# Shaping a nanobody to a Y3-like glycan-binding domain

A polar protein surface poses a chemical problem: every polar group that a binder buries gives up water and needs a suitable partner in return. The site on this target, a glycan binding protein Y3-like domain-containing protein from leotiomyceta, mixed polar and aromatic side chains across helix, strand and loop. No binder described here was made or assayed; all structures and binding effects were computed.

Target sequence: MKTTTILATLAVVLGASIDGVTATCFRSGDIFQDKGNARWHVERACKGYDNQQGFFQGTFAAGESKYTCVQGSTTQKYDITVRNENTNAAIDLNDDDCVLRLHNEINGCDHGGDSTVSGWRFIVDPNNGIC

Starting nanobody sequence: QVQLQESGGGLVQPGGSLRLSCAASGSISGDPQMGWYRQAPGKQREPVAISIDEGYIDYAEPVKGRFTISRDNAQNKVYLQMNSLKPEDTAVYYCWLQYYRNVKHSWGQGTQVTVSS

Computed backbone of the complex, before any changes:
Amino acid sequence: MKTTTILATLAVVLGASIDGVTATCFRSGDIFQDKGNARWHVERACKGYDNQQGFFQGTFAAGESKYTCVQGSTTQKYDITVRNENTNAAIDLNDDDCVLRLHNEINGCDHGGDSTVSGWRFIVDPNNGIC
Amino acid sequence: QVQLQESGGGLVQPGGSLRLSCAASGSISGDPQMGWYRQAPGKQREPVAISIDEGYIDYAEPVKGRFTISRDNAQNKVYLQMNSLKPEDTAVYYCWLQYYRNVKHSWGQGTQVTVSS
Repeated sequence: MKTTTILATLAVVLGASIDGVTATCFRSGDIFQDKGNARWHVERACKGYDNQQGFFQGTFAAGESKYTCVQGSTTQKYDITVRNENTNAAIDLNDDDCVLRLHNEINGCDHGGDSTVSGWRFIVDPNNGIC
Repeated sequence: QVQLQESGGGLVQPGGSLRLSCAASGSISGDPQMGWYRQAPGKQREPVAISIDEGYIDYAEPVKGRFTISRDNAQNKVYLQMNSLKPEDTAVYYCWLQYYRNVKHSWGQGTQVTVSS
């Protein structure tokens, strides 16, 4: 008898009704002025641009949190965080997964979101002000 | 390491115009965000205009319709055309740049703009 391993879909920590695609949203604070712009900045932070490495590309040390601030407009900034929740191992973050997961915090959440999925924490938080 | 240098500031009467220039020295590959901030006496530094590649431009409300940002990526320059200047536009104007791989933003030394009779 062969053991069948079922790869689990991504689980949502809070209020999930759709596995692997639901972000845990902030309930208050600034609303994204332009979600398209926020997604665009996430893509560059995750994948880089014009031979420049993106801020979140590559290996996160065990338990490492990386934070950056992007000035999204003259009145709104994006506070963006990614953390490797595995405190015992360094793990490489796949670029497409970085984009997908941070985009979920934008697409699913008017106030931004903070979700933990598959051992990673992803935060996009629009805030009034400047970096 | 990129260094930024502003020019074009000065004294101008209300209703006048100035064009600020910012030259970047060193490599600016990767098409960073670029823009202008200002700081008036006794106030916090505030964004005036932000330009990113692909046509996104945002202006602070007090300058909309009067100020125009433009870029010359081939020359590594950004400009701020300031029209219909008012005394409340009096400030030190800073050129600003952000790469996505850096937490810290880059700043010029500033150029004084004074709008007075």

Residues are numbered sequentially along each chain, not by an antibody scheme. Changes always refer to the binder. Each design was built on and compared with the reference, the best design up to that point.

## I52A/Y100R

In CDR2, I52 lay against target W40 and H41. In CDR3, Y100 packed against target H41 and R44 and hydrogen-bonded to H41. The predicted effect of I52A/Y100R on binding was about neutral, so the starting design remained the reference.

Alanine made no steady contact, while arginine kept the packing without the hydrogen bond. Binder G30, D31 and Y37 also lost hydrogen bonds, but a new backbone bond from binder R101 to target F55 may have helped compensate.

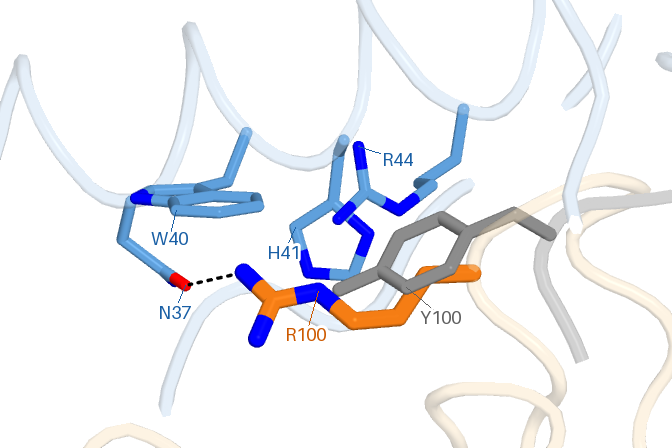
Y100R near target W40, H41 and R44, with the old binder laid onto the new pose (old side chain gray, new orange, target residues blue). Dashes in these pictures mark polar contacts in a single prediction; some don't hold up in repeat predictions, and the text doesn't count them.

## I52D/D58E

I52 touched the target helix, while D58, also in CDR2, packed against target S73 and T74 and hydrogen-bonded to both the backbone and side chain of T74. I52D/D58E rendered the binder far less sticky in the prediction.

No reliable pose emerged. A carboxylate beside target W40 could have been costly to bury, and the longer glutamate could have overshot T74.

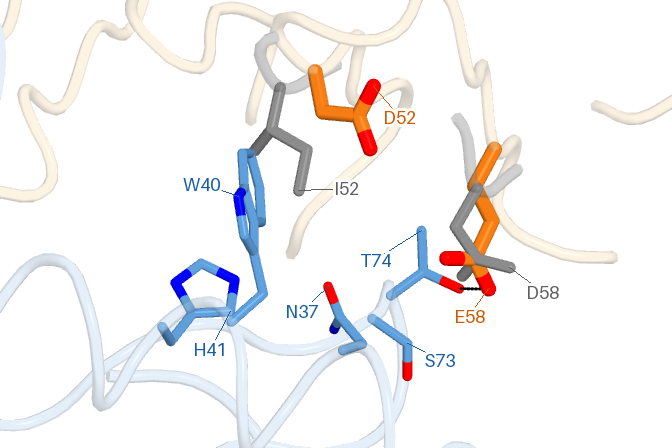
I52D and D58E with target N37, W40, H41, S73 and T74.

## D58Y/R101D

D58 held target T74, and R101 in CDR3 hydrogen-bonded to target Q52. Carrying D58Y/R101D, the nanobody was predicted to be a much weaker binder than the reference.

Its placement was uncertain. Tyrosine probably could not copy the compact bonding geometry of aspartate, but the charge reversal at 101 might equally have been responsible.

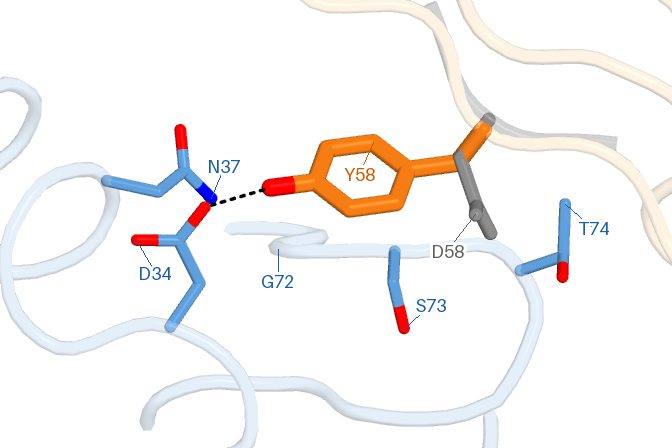
D58Y with target D34, N37, G72, S73 and T74.

## S29H/R101Y

S29 in CDR1 only grazed target D50 and Q52, and R101 bonded to that same glutamine. The S29H/R101Y variant was predicted to associate more readily and became the reference.

Both new rings packed against target Q52. Flat rings can cover an amide well, which plausibly outweighed the loss of hydrogen bonds from binder D31 to target R44 and binder Y37 to target Q71. The benefit belonged to the pair.

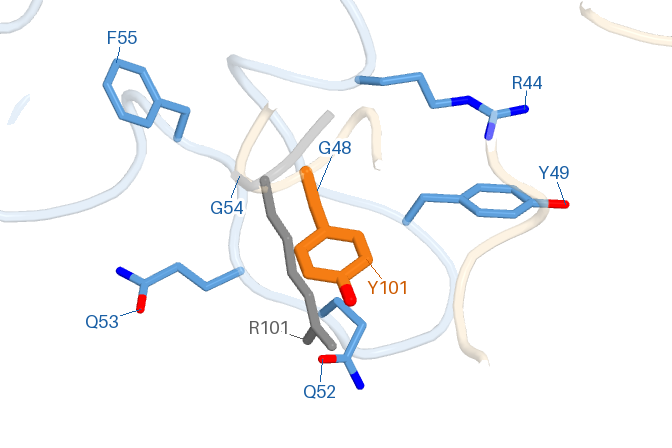
R101Y near target R44, Y49, Q52 and F55, with the old binder laid onto the new pose.

## I50V/Y100R

I50 in CDR2 rested on target Q71, S73 and T74, and Y100 now lay against target W40, H41 and R44. With I50V/Y100R, predicted binding went down sharply.

The complex could not be modelled with confidence. Arginine at 100 had been tolerated alongside I52A, so any harm it did here probably depended on the surrounding residues.

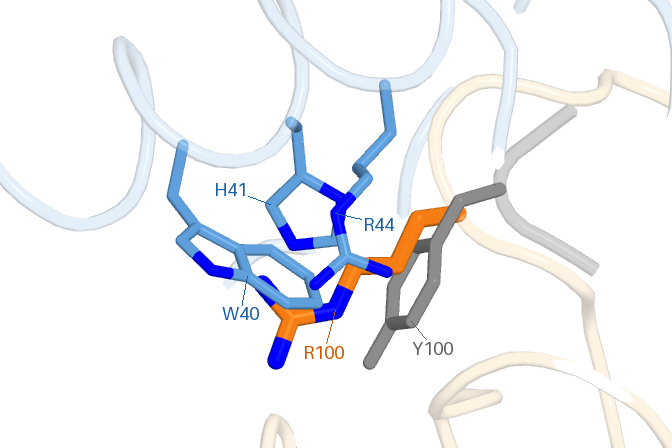
Y100R near target W40, H41 and R44, with the variant laid onto the earlier design's pose.

## D58G/Y101I

D58 supplied hydrogen bonds to target T74, and Y101 covered target Q52. The computed effect of D58G/Y101I was strongly detrimental.

No dependable pose was found. Glycine removed the carboxylate and isoleucine removed the ring, and either loss could have loosened the interface.

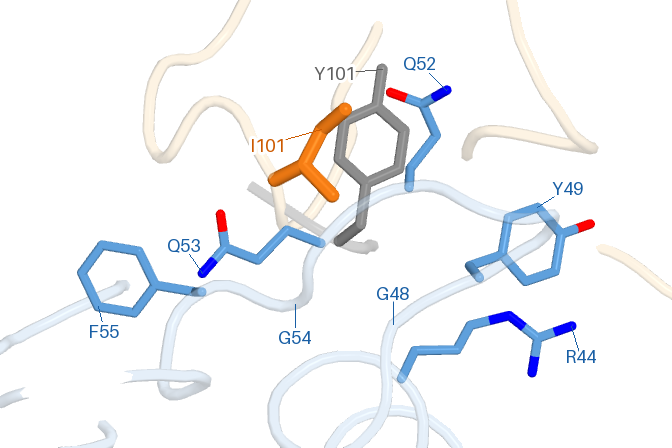
Y101I with target R44, Y49, Q52 and F55.

## Y101L

The ring of Y101 lay against target Q52. Y101L alone made the modelled binder less sticky.

Leucine still touched target Q52 and also reached Q53, while binder D31 gained a salt bridge to target R44. The added contacts did not explain the decline, but the isolated change suggested that tyrosine suited this polar loop better than a branched aliphatic group.

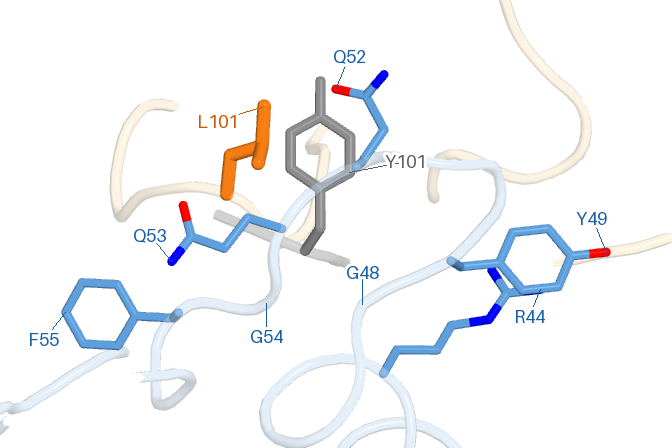
Y101L with target Q52, Q53 and neighboring residues.

## Q33M/Y101L

Q33 in CDR1 hydrogen-bonded to the backbone of target Q71, while Y101 packed on target Q52. Carrying Q33M/Y101L, the nanobody was expected to bind far more weakly than the reference.

Leucine repeated its earlier contacts, and methionine packed against target H41 and V70 without the hydrogen bond. Since the drop exceeded that for Y101L alone, nonpolar packing at 33 appeared to be a poor substitute for satisfying the target backbone.

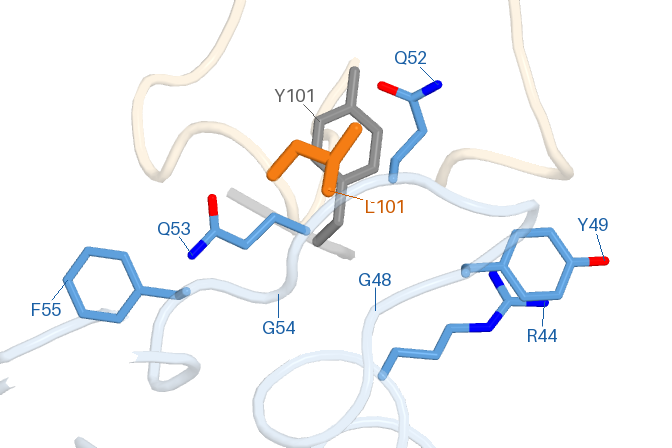
Y101L, in the Q33M/Y101L design, with target Q52, Q53 and neighboring residues.

## I50V

I50 spanned target Q71, S73 and T74. The I50V variant was predicted to associate less readily than the reference.

Valine, shorter by one carbon, reached only Q71, and the lost packing probably accounted for the decline. The effect was milder than that of I50V/Y100R, implying that arginine had added a cost there.

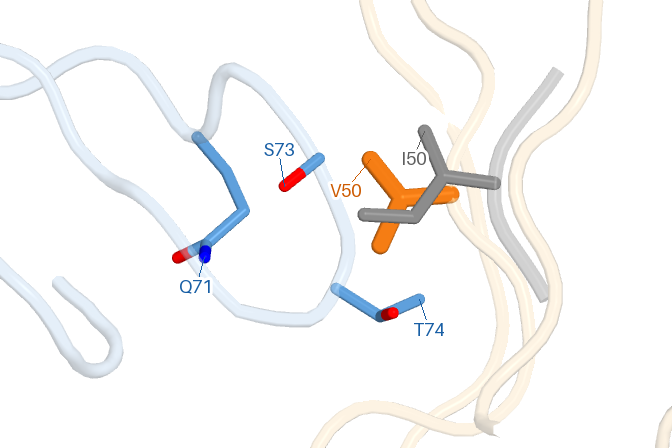
I50V with target Q71, S73 and T74.

## Y100L/N102E

Y100 sat against target W40, H41 and R44, while N102 in CDR3 brushed target F55. With Y100L/N102E, computed binding fell steeply.

Leucine kept target W40 and R44 but left H41, gaining packing and a backbone hydrogen bond with target Y49. Glutamate found no steady partner. Losing H41 or introducing an unpaired charge could each have been costly.

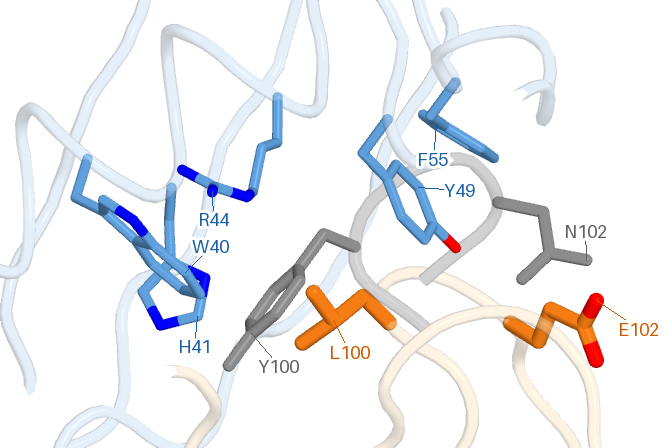
Y100L and N102E with target W40, H41, R44, Y49 and F55.

## I50Q/Y100E

I50 packed against target Q71, S73 and T74, and Y100 against the helix. The predicted effect of I50Q/Y100E was severely detrimental.

The binder had no convincing placement. Both changes traded packing side chains for flexible polar ones that are likely expensive to strip of water, and the nearby positive charge of target R44 did not rescue the pair.

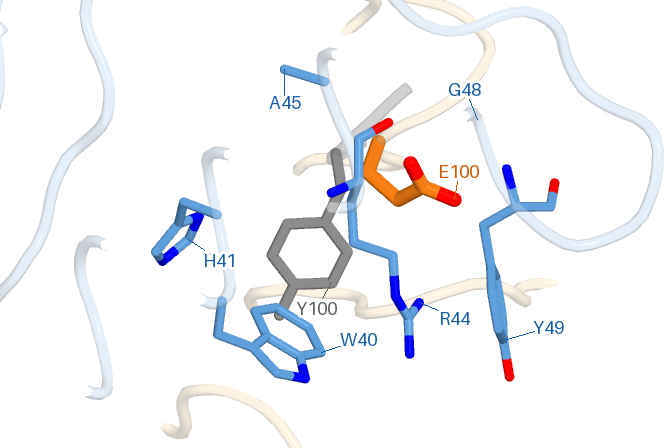
Y100E near target W40, H41 and R44, with the variant laid onto the earlier design's pose.

## Y100H/H105Q

Y100 covered target W40, H41 and R44, and H105 in CDR3 packed against target C131. Y100H/H105Q rendered the modelled binder stickier, and this design became the reference.

Histidine preserved the helix packing and added a hydrogen bond to target H41, while glutamine barely reached C131. Binder Y56 gained a bond to target D34, although binder I50 lost target Q71 and S73. A compact, polar ring plausibly suited the helix, but neither change was examined alone.

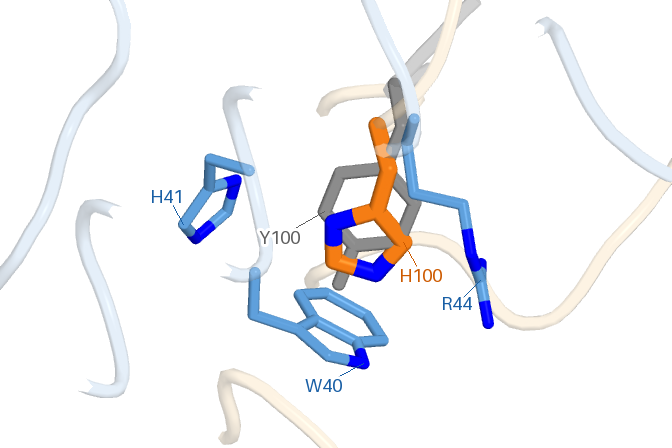
Y100H with target W40, H41 and R44.

## V103G

V103 in CDR3 packed against target F55, T68 and V70. Carrying V103G, the nanobody was predicted to be a stronger binder, and it replaced the reference.

Glycine made little contact itself, but its neighbors gained: binder Q98 packed on target V70, N102 on target F55, and Y101 on target R44 instead of Y49. Removing the side chain probably gave the loop room or flexibility to settle more favorably.

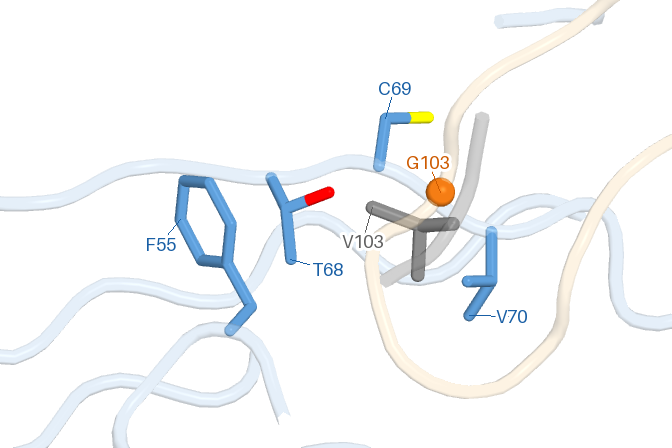
V103G with target F55, T68, C69 and V70.

## Y56K

Y56 in CDR2 hydrogen-bonded to target D34 and packed against target N37. The Y56K variant was predicted to associate about as readily as the reference, which was retained.

Lysine formed a salt bridge with D34 but gave up N37. The charge pairing seemed merely to offset the lost packing.

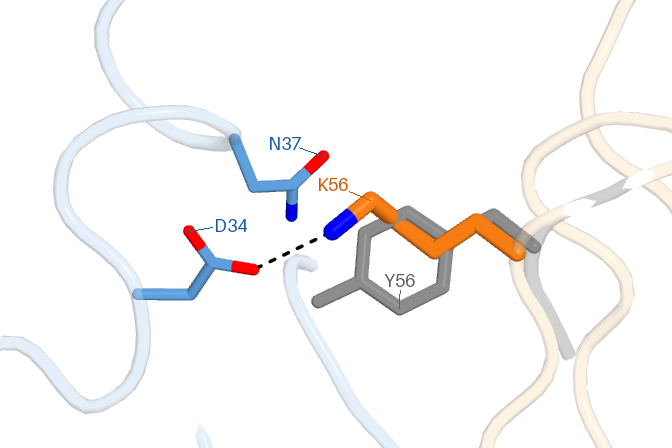
Y56K with target D34 and N37.

## D53E/Y99I

D53 in CDR2 skimmed target W40, and Y99 in CDR3 skimmed target V70. With D53E/Y99I, predicted binding stayed essentially put, and the changes were not kept.

Glutamate remained marginal and isoleucine had no steady contact, as might be expected of peripheral positions. A new hydrogen bond from binder H29 to target D50 brought no evident benefit.

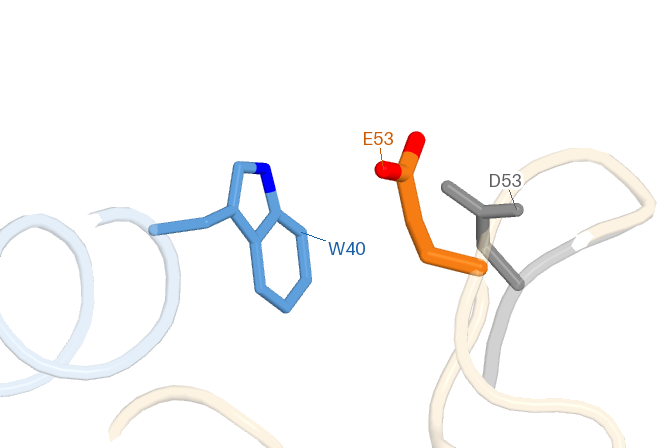
D53E beside target W40.

## I52H/N102L

I52 now made only glancing contact with target N37, W40, H41 and G72. N102 packed on target F55 and made a backbone hydrogen bond with target T68. The computed effect of I52H/N102L was detrimental.

Histidine bonded to target N37 and packed on W40, but leucine lost the T68 bond and scarcely touched F55. Binder Y56 also lost its bond to target D34. These losses probably outweighed the gains, which included a salt bridge from binder D31 to target R44.

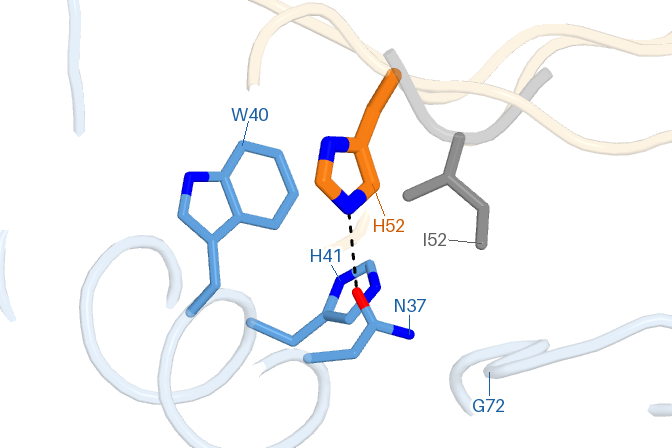
I52H with target N37, W40, H41 and G72.

## S29H/Y100H/R101Y/V103G/H105Q

The best design carried these five changes. It had a confidently modelled interface and was predicted to bind far better than the starting nanobody.

Final sequence: QVQLQESGGGLVQPGGSLRLSCAASGSIHGDPQMGWYRQAPGKQREPVAISIDEGYIDYAEPVKGRFTISRDNAQNKVYLQMNSLKPEDTAVYYCWLQYHYNGKQSWGQGTQVTVSS

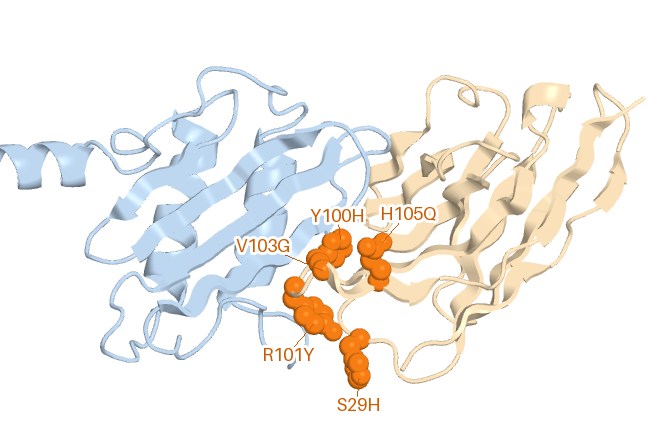
The final complex, with the target pale blue, the binder pale orange and side chains differing from the start as orange spheres.

## What the predictions favor

The predictions favored rings over the target's polar side chains: binder H100 against target W40, H41 and R44, and binder Y101, accompanied by H29, against target Q52. Glycine was preferred to valine at binder 103, apparently letting binder Q98 and N102 fit against target V70 and F55.

Polar anchors completed the interface. Binder Q33 and Q98 bonded to the backbone of the target strand, and binder D58 held target T74. Every design that replaced D58 was predicted to be much worse, although each carried a second change. Binder 50 favored isoleucine over valine, while 56 accepted either tyrosine or lysine as a partner for target D34.

The modelled results argued against leucine at binder 101, methionine at 33 and, less conclusively, acidic side chains at 52 and 100 to 102. An added contact or salt bridge did not by itself signal better predicted binding.